# Fitting a minibinder to an actinomycete CASTOR ACT domain

The target, a CASTOR ACT domain-containing protein from Actinomycetes: MNVGLTDLDDILKSLRVLNRGTYVYLPVEEVANLAEVLAVINEDEGSYAVAPAMVDVRIERFTCLTLDVHSALTSVGLTALVSTVLADAGIACNVIAGYYHDHLLVPEDKAEQAQALLAALPTKNR

The starting binder, 66 residues long: DLERVVRGLEKVILRPPRLTPDGREARATVTGTDPDGRERVIDVVEFPSLEAAERFLARIRRIAAQ

Here is the predicted structure of the unmutated complex.
Amino acid sequence: MNVGLTDLDDILKSLRVLNRGTYVYLPVEEVANLAEVLAVINEDEGSYAVAPAMVDVRIERFTCLTLDVHSALTSVGLTALVSTVLADAGIACNVIAGYYHDHLLVPEDKAEQAQALLAALPTKNR
Amino acid sequence: DLERVVRGLEKVILRPPRLTPDGREARATVTGTDPDGRERVIDVVEFPSLEAAERFLARIRRIAAQ
Repeated sequence: MNVGLTDLDDILKSLRVLNRGTYVYLPVEEVANLAEVLAVINEDEGSYAVAPAMVDVRIERFTCLTLDVHSALTSVGLTALVSTVLADAGIACNVIAGYYHDHLLVPEDKAEQAQALLAALPTKNR
Repeated sequence: DLERVVRGLEKVILRPPRLTPDGREARATVTGTDPDGRERVIDVVEFPSLEAAERFLARIRRIAAQ
């Protein structure tokens, strides 16, 4: 099946990557205010939130990189390309598909490398 | 330094500590609001008991009151 490569190329030309800072996974019971979290994910083992955190928190930290482009919820190719680019560089990537944007959680110690790799994709201002 | 970070917060929010899922340790989570109004997790620490976690949170509360 031909994935709309022309549409993907146009999306990439307008793509910007926004660094939203540090996030951690917490059980929802530990979150002070659920309205302030990026996401809540309910699983059979329990419910975890992705919550904003300081860079020196002592649990595993992620950087949230938001793909600043308006793509349709049904568009194809962008998430796969981004995930593949990061995987080829050995960088773990947790993708959260928001209503307006995709958000990538990458390990904090790989965030600068991840952002540089994504910024090297062809982009133009919108 | 945790003490410096806590003193710089507008507000500190401390929930009761919880046992880890395997029941072996207790987790204490410190959350705070910085001066620009953003709420952030400041630290998450594990202790061998709820009592130890409660002592840690009591210390954080005292620092925040200074």

The binder's third strand runs along target residues 52–59, with binder Val41 making backbone hydrogen bonds to Pro52 and Met54, and binder Asp43 forming a salt bridge with Arg58. Its second strand and a nearby loop face target Glu29, Glu30 and Ala32. All structures and binding effects here are computed and would need experimental confirmation.

Each design is compared with the reference, the best binder so far. Replacements are always in the binder.

## Thr31→Leu/Ile42→Val

Thr31→Leu/Ile42→Val makes predicted binding stronger. On the second strand, Thr31 touches target Ala32, while leucine also reaches Val31, plausibly a better hydrophobic match. On the third, Val42 keeps isoleucine's contact with target Met54. Binder Arg15 and Glu39 gain hydrogen bonds to the target backbone, though binder Arg18 leaves target Glu29. Both replacements enter the reference.

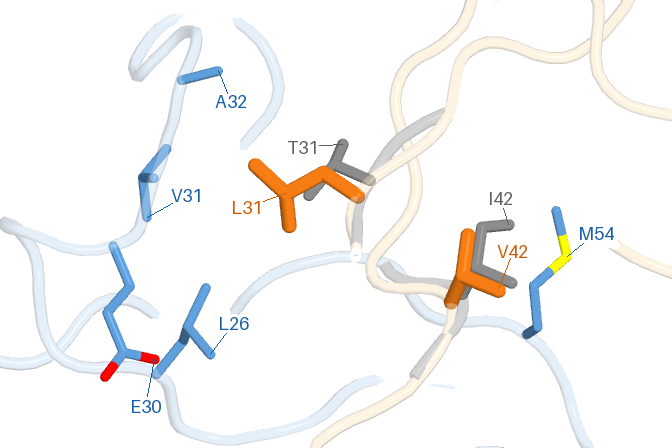
Thr31→Leu/Ile42→Val beside target Val31, Ala32 and Met54, with old side chains gray, new ones orange and target residues blue. The close-ups each come from a single predicted structure, whose polar contacts are dashed; the description keeps to bonds found in a majority of the models.

## Glu39→Tyr/Val45→Glu

The Glu39→Tyr/Val45→Glu variant is expected to bind much less strongly. Tyr39 extends the third strand's contacts to target Val31 and Pro52, but trades glutamate's hydrogen bond to the Asn33 backbone for one to Ala32. Glu45 adds a salt bridge where valine simply rests against target Arg58. Binder Arg15 and Arg27, however, lose interactions with target Glu30, perhaps outweighing these gains.

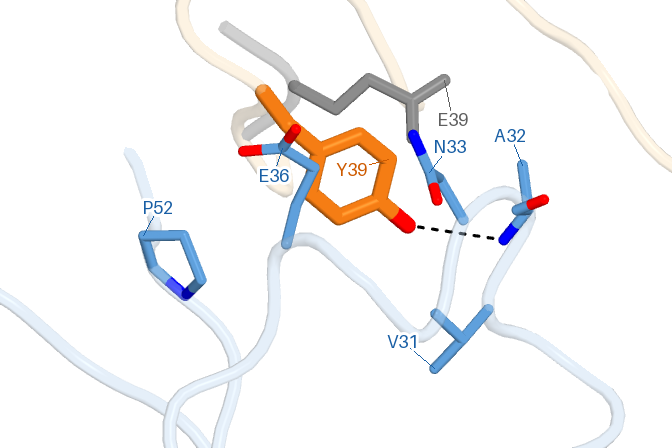
Glu39→Tyr among target Val31, Ala32, Asn33, Glu36 and Pro52.

## Leu31→Tyr/Asp43→Tyr

When you put Leu31→Tyr/Asp43→Tyr into the binder, predicted affinity falls sharply. No reliable complex emerges. Tyr43 cannot reproduce aspartate's salt bridge to target Arg58, and Tyr31 may be too bulky for leucine's place against target Val31 and Ala32.

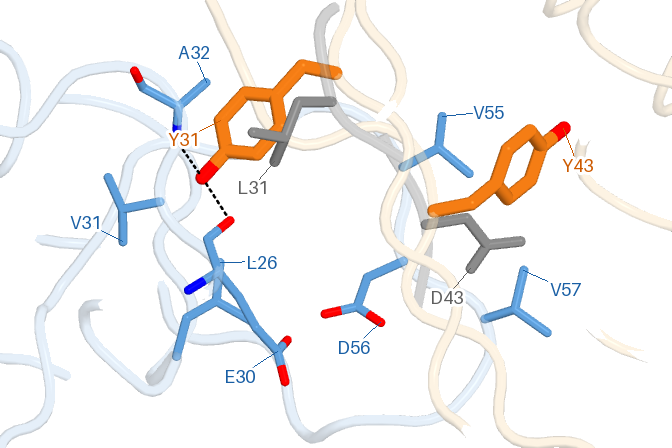
Leu31→Tyr/Asp43→Tyr near target Val31, Ala32, Asp56 and Val57.

## Leu9→Trp/Asp43→Tyr

Leu9→Trp/Asp43→Tyr seems, in the model, to hurt binding badly, leaving the binder's placement uncertain. Leu9, in a loop, only grazes target Met54. Tryptophan could crowd that spot, but the lost charge at 43 is a suspect shared with the previous design.

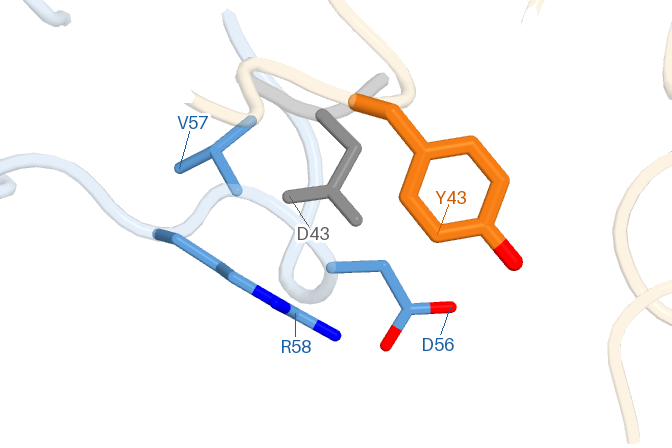
Asp43→Tyr beside target Asp56, Val57 and Arg58.

## Leu9→Phe/Arg40→Asp

The modelled interface after Leu9→Phe/Arg40→Asp is much less stable, with no dependable geometry. Arg40 lies along target Pro52, Ala53 and Met54, a nonpolar surface that short, charged aspartate should cover poorly. The larger ring at 9 may contribute too.

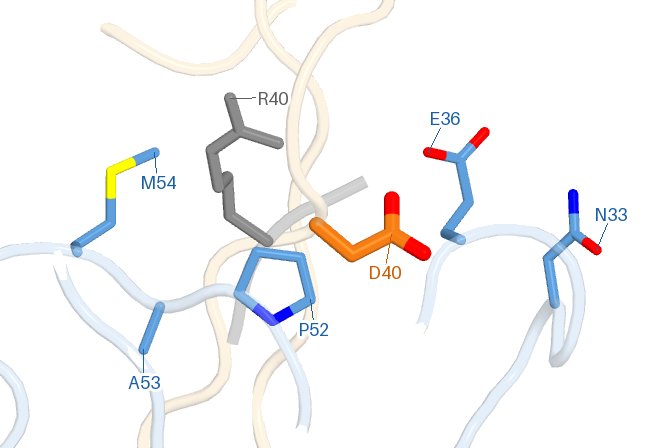
Arg40→Asp, laid onto the reference pose, near target Pro52, Ala53 and Met54.

## Arg40→Tyr/Val41→Ile

Arg40→Tyr/Val41→Ile makes predicted binding much weaker. Tyr40 covers the same target residues as arginine. Ile41 keeps valine's backbone bonds and its packing against target Val24, Leu26 and Ala53, and adds Ala51. Yet binder Arg15, Arg27 and Thr29 each lose an interaction with target Glu30. The extra bulk may shift the binder slightly.

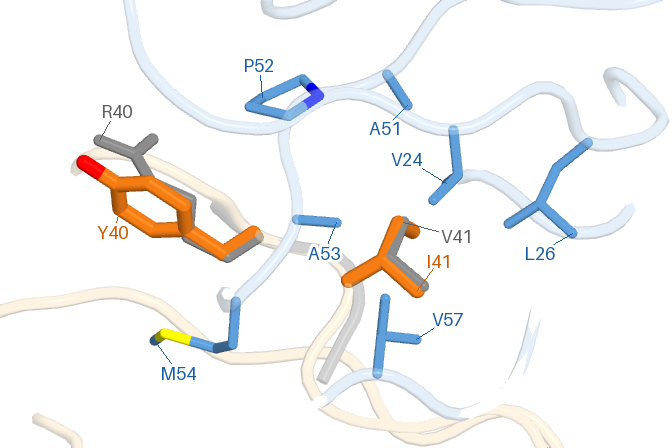
Arg40→Tyr/Val41→Ile against target Val24, Leu26 and residues 51–54.

## Glu39→Leu/Arg40→His

The Glu39→Leu/Arg40→His variant is predicted to bind less strongly. Leu39 gives up glutamate's contacts with target Ala32 and Asn33, keeping Glu36, to which its backbone now hydrogen-bonds. His40 stays on target Ala53 and Met54 but misses Pro52. Thinner coverage could explain the decline.

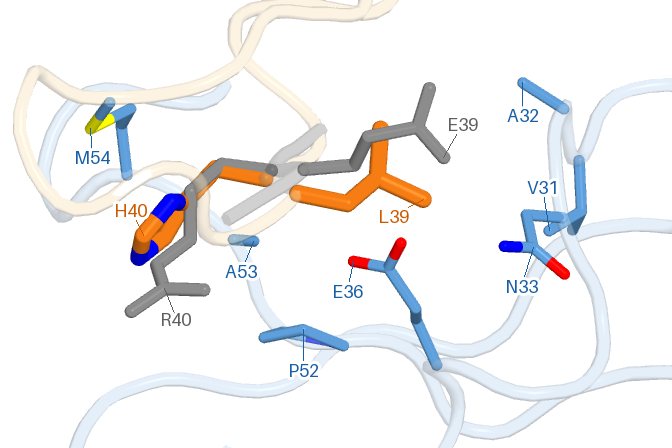
Glu39→Leu/Arg40→His near target Asn33, Glu36, Pro52 and Met54.

## Thr29→Arg/Arg38→Phe

With Thr29→Arg/Arg38→Phe in the binder, computed affinity drops steeply, and no convincing pose is found. Thr29 hydrogen-bonds to target Glu30 from the second strand. Arginine complements that charge but may be too long for the space. Phe38 also removes a positive charge at the fringe of target Glu36.

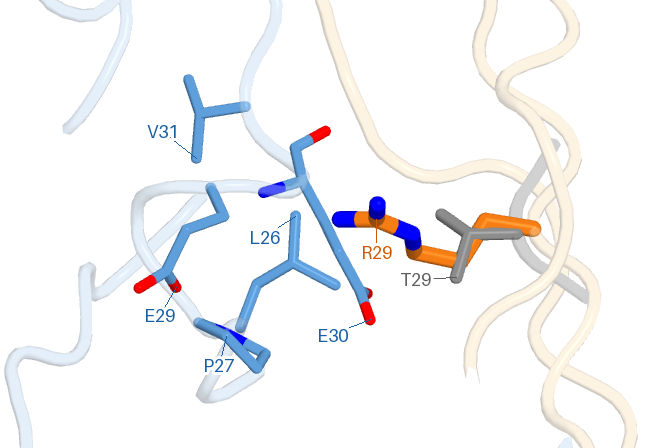
Thr29→Arg, laid onto the reference pose, near target Pro27, Glu29 and Glu30.

## Arg15→Lys/Phe56→Leu

Arg15→Lys/Phe56→Leu appears very damaging to predicted binding. The binder docks differently, and neither new residue holds a lasting contact. From its loop, Arg15 hydrogen-bonds to the backbone of target Glu29 and Glu30, which lysine, lacking the branched guanidinium group, may be unable to match. Binder Phe56 only brushes target Arg58, so its replacement might act through the binder's fold.

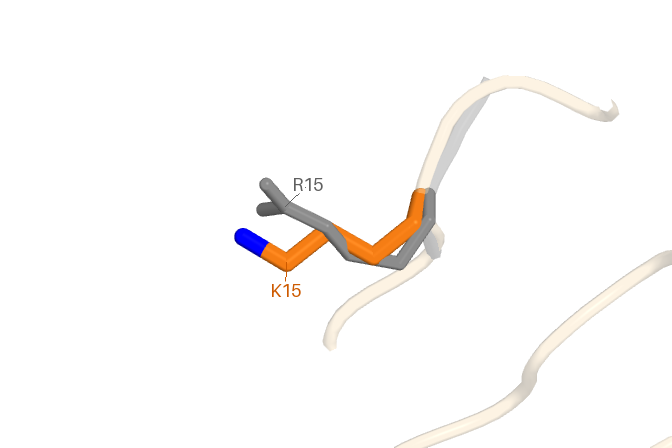
Arg15→Lys, with the old binder laid onto the new pose and no target residue close enough to draw.

## Asp1→Ser/Arg40→Tyr

The interface after Asp1→Ser/Arg40→Tyr is predicted to be more stable. Neither residue at position 1 engages the target. Tyr40 lies on target Pro52, Ala53 and Met54, as arginine does, so the contacts alone don't explain the gain, though a ring may suit this nonpolar surface better. The result also points to Ile41 as the problem in Arg40→Tyr/Val41→Ile. Both replacements join the reference.

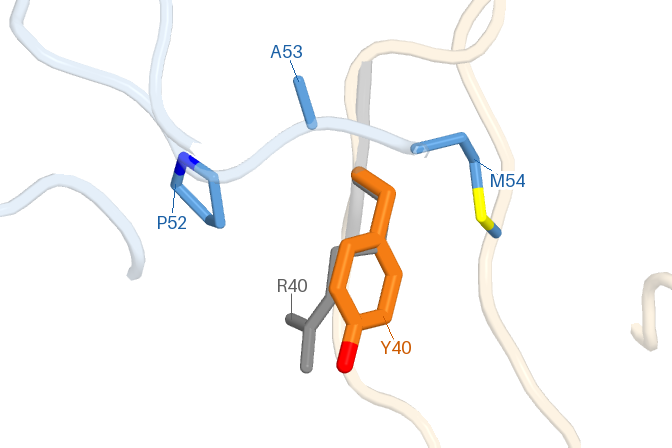
Arg40→Tyr over target Pro52, Ala53 and Met54.

## Val41→Leu/Val45→Glu

Val41→Leu/Val45→Glu makes computed binding far weaker, with no trustworthy pose. Like isoleucine, leucine may overfill the space by target Val24, Leu26 and Ala53, right where the backbones pair. Glu45, at the edge of target Arg58, appeared in an earlier setback too, so the blame stays divided.

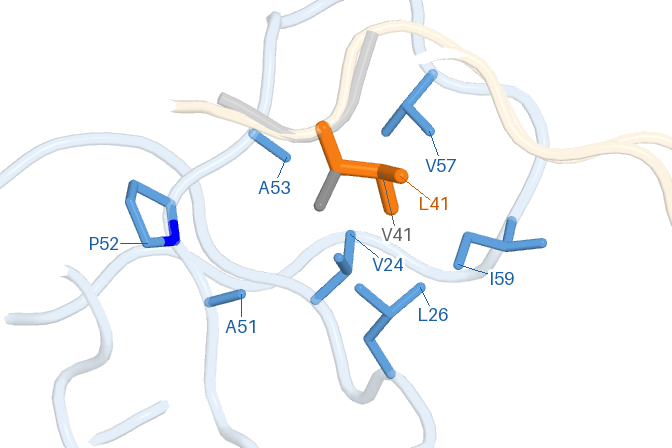
Val41→Leu, laid onto the reference pose, among target Val24, Leu26, Ala51 and Ala53.

## Val5→Asp/Glu39→Thr

The Val5→Asp/Glu39→Thr variant is expected to bind more strongly. Thr39 abandons glutamate's bonds to the target backbone at Ala32 and Asn33, and hydrogen-bonds to Glu36 through both backbone and side chain. Removing a negative charge beside that glutamate plausibly helps. In the first helix, Asp5 packs against target Met54, which valine only skims, despite sitting near the like-charged target Asp56. Binder Leu9 also settles onto that methionine, and binder Arg15 shifts a backbone-directed bond from target Glu29 to Val31. This becomes the reference.

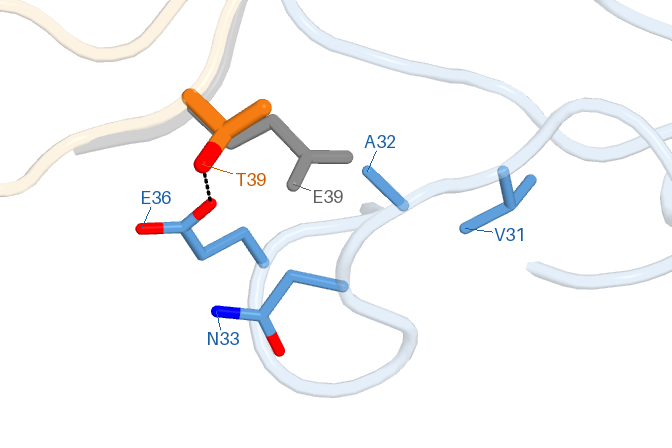
Glu39→Thr beside target Ala32, Asn33 and Glu36.

## Leu9→Ala/Asp43→Arg

Put Leu9→Ala/Asp43→Arg into the binder and predicted affinity plunges. The complex has no well-defined arrangement. Arg43 should repel its former salt-bridge partner, target Arg58, while Ala9 is probably too short to keep leucine's contact with target Met54.

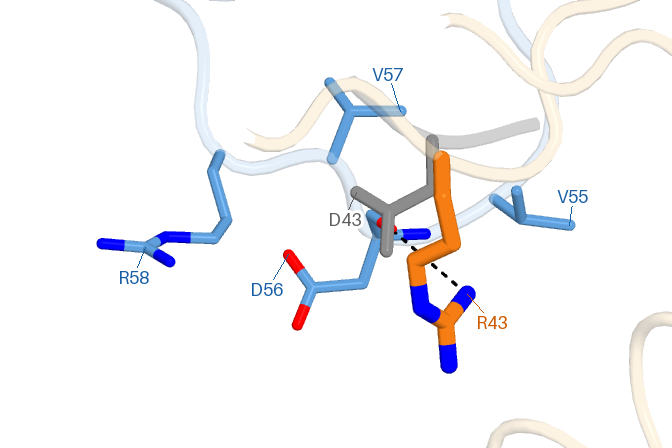
Asp43→Arg near target Asp56, Val57 and Arg58.

## Tyr40→Arg/Arg55→Ala

Tyr40→Arg/Arg55→Ala seems to hurt modelled binding. Position 55, in the binder's second helix, has no steady contact either way. Arg40 still covers target residues 52–54, but binder Leu9 leaves target Met54 and binder Arg27 stops packing against target Glu30. This fits a preference for tyrosine at 40, without isolating it.

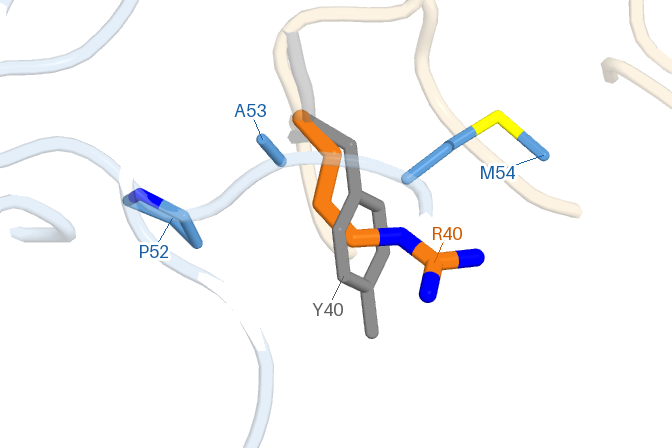
Tyr40→Arg over target Pro52, Ala53 and Met54.

## Leu9→Phe/Leu31→Lys

The computed interface after Leu9→Phe/Leu31→Lys is far less stable, and the binder adopts another pose. Position 9 exchanges packing on target Met54 for a backbone hydrogen bond to Arg58. Leu31 only lightly touches target Leu26, Glu30 and Ala32 in this reference, and lysine finds no steady partner. Either ring bulk or a misplaced charge could be responsible.

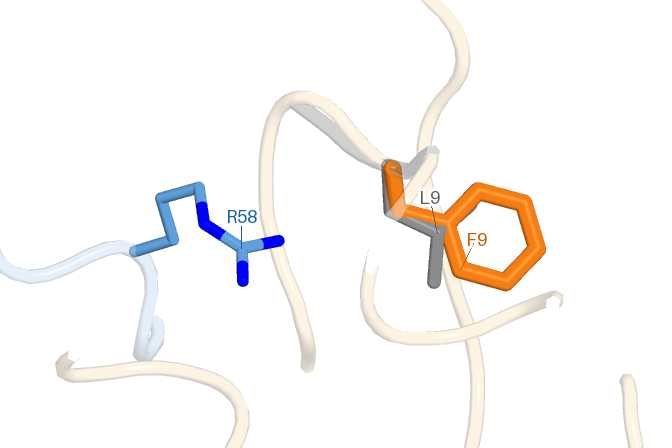
Leu9→Phe near target Arg58, with the old binder laid onto the new pose.

## Thr39→Glu/Val42→Leu

Thr39→Glu/Val42→Leu weakens predicted binding greatly. Glu39 recovers its bonds to the target backbone at Ala32 and Asn33 but loses threonine's bonds to Glu36. Binder Arg27 stops packing on target Pro27 and Glu30. Leu42 still touches target Met54, but lacks the β-branching of valine and isoleucine that favors a strand, so both changes may cost something.

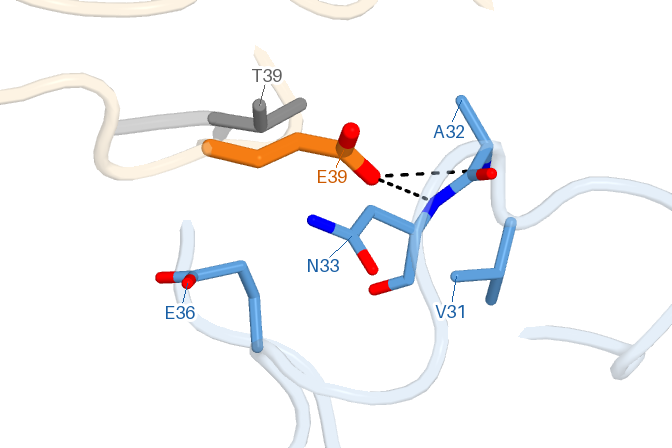
Thr39→Glu beside target Ala32, Asn33 and Glu36.

## Arg38→Glu/Val42→Tyr

The Arg38→Glu/Val42→Tyr variant is predicted to bind far less strongly and cannot be placed with confidence. Glu38 brings negative charge near target Glu36, while Tyr42 may be too large for valine's seat against target Met54.

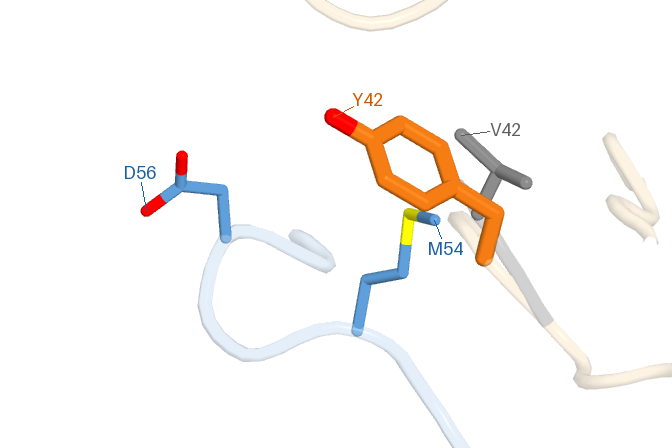
Val42→Tyr, laid onto the reference pose, near target Met54 and Asp56.

## Val42→Phe/Asp43→Tyr

When Val42→Phe/Asp43→Tyr goes into the binder, expected affinity falls heavily, again without a credible pose. The pair puts a ring where valine meets target Met54 and removes the carboxylate that holds target Arg58. Either could disrupt the third strand's fit.

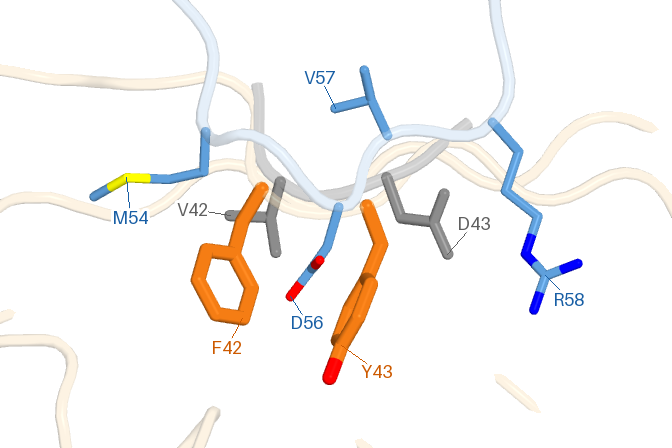
Val42→Phe/Asp43→Tyr along target Met54, Asp56, Val57 and Arg58.

## What this target wants

The best design carries Asp1→Ser/Val5→Asp/Thr31→Leu/Glu39→Thr/Arg40→Tyr/Ile42→Val. It is predicted to bind far better than the start, with a confidently modelled interface.

Its sequence: SLERDVRGLEKVILRPPRLTPDGREARATVLGTDPDGRTYVVDVVEFPSLEAAERFLARIRRIAAQ

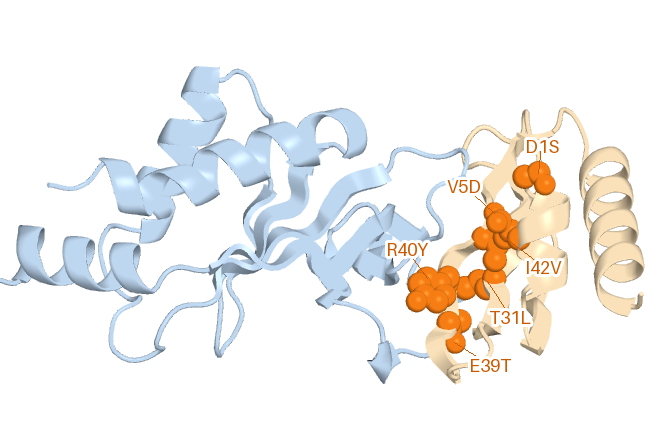
The final complex, with the target pale blue, the binder pale orange and side chains that differ from the start as orange spheres.

Replacements came in pairs, so individual preferences remain inferences. The predictions favor a closely fitted third strand: a small hydrogen-bonding threonine at 39 for target Glu36, tyrosine at 40 over target residues 52–54, compact valines at 41 and 42, and aspartate at 43 for target Arg58. Binder Val44 and Val45 continue the packing onto target Ile59 and Arg58.

Around target Glu29 and Glu30, the models favor keeping binder Arg15, Arg18, Arg27 and Thr29 as charge partners and hydrogen-bond donors. They also favor leucine at binder positions 9 and 31, the former against target Met54.

The predictions argue against enlarging 41, putting leucine or a ring at 42, placing aromatics at 9, and giving up the acid at 43. They also caution against chasing an extra salt bridge, as at 45, or extra packing, as at 41, when the hold on target Glu30 loosens in return.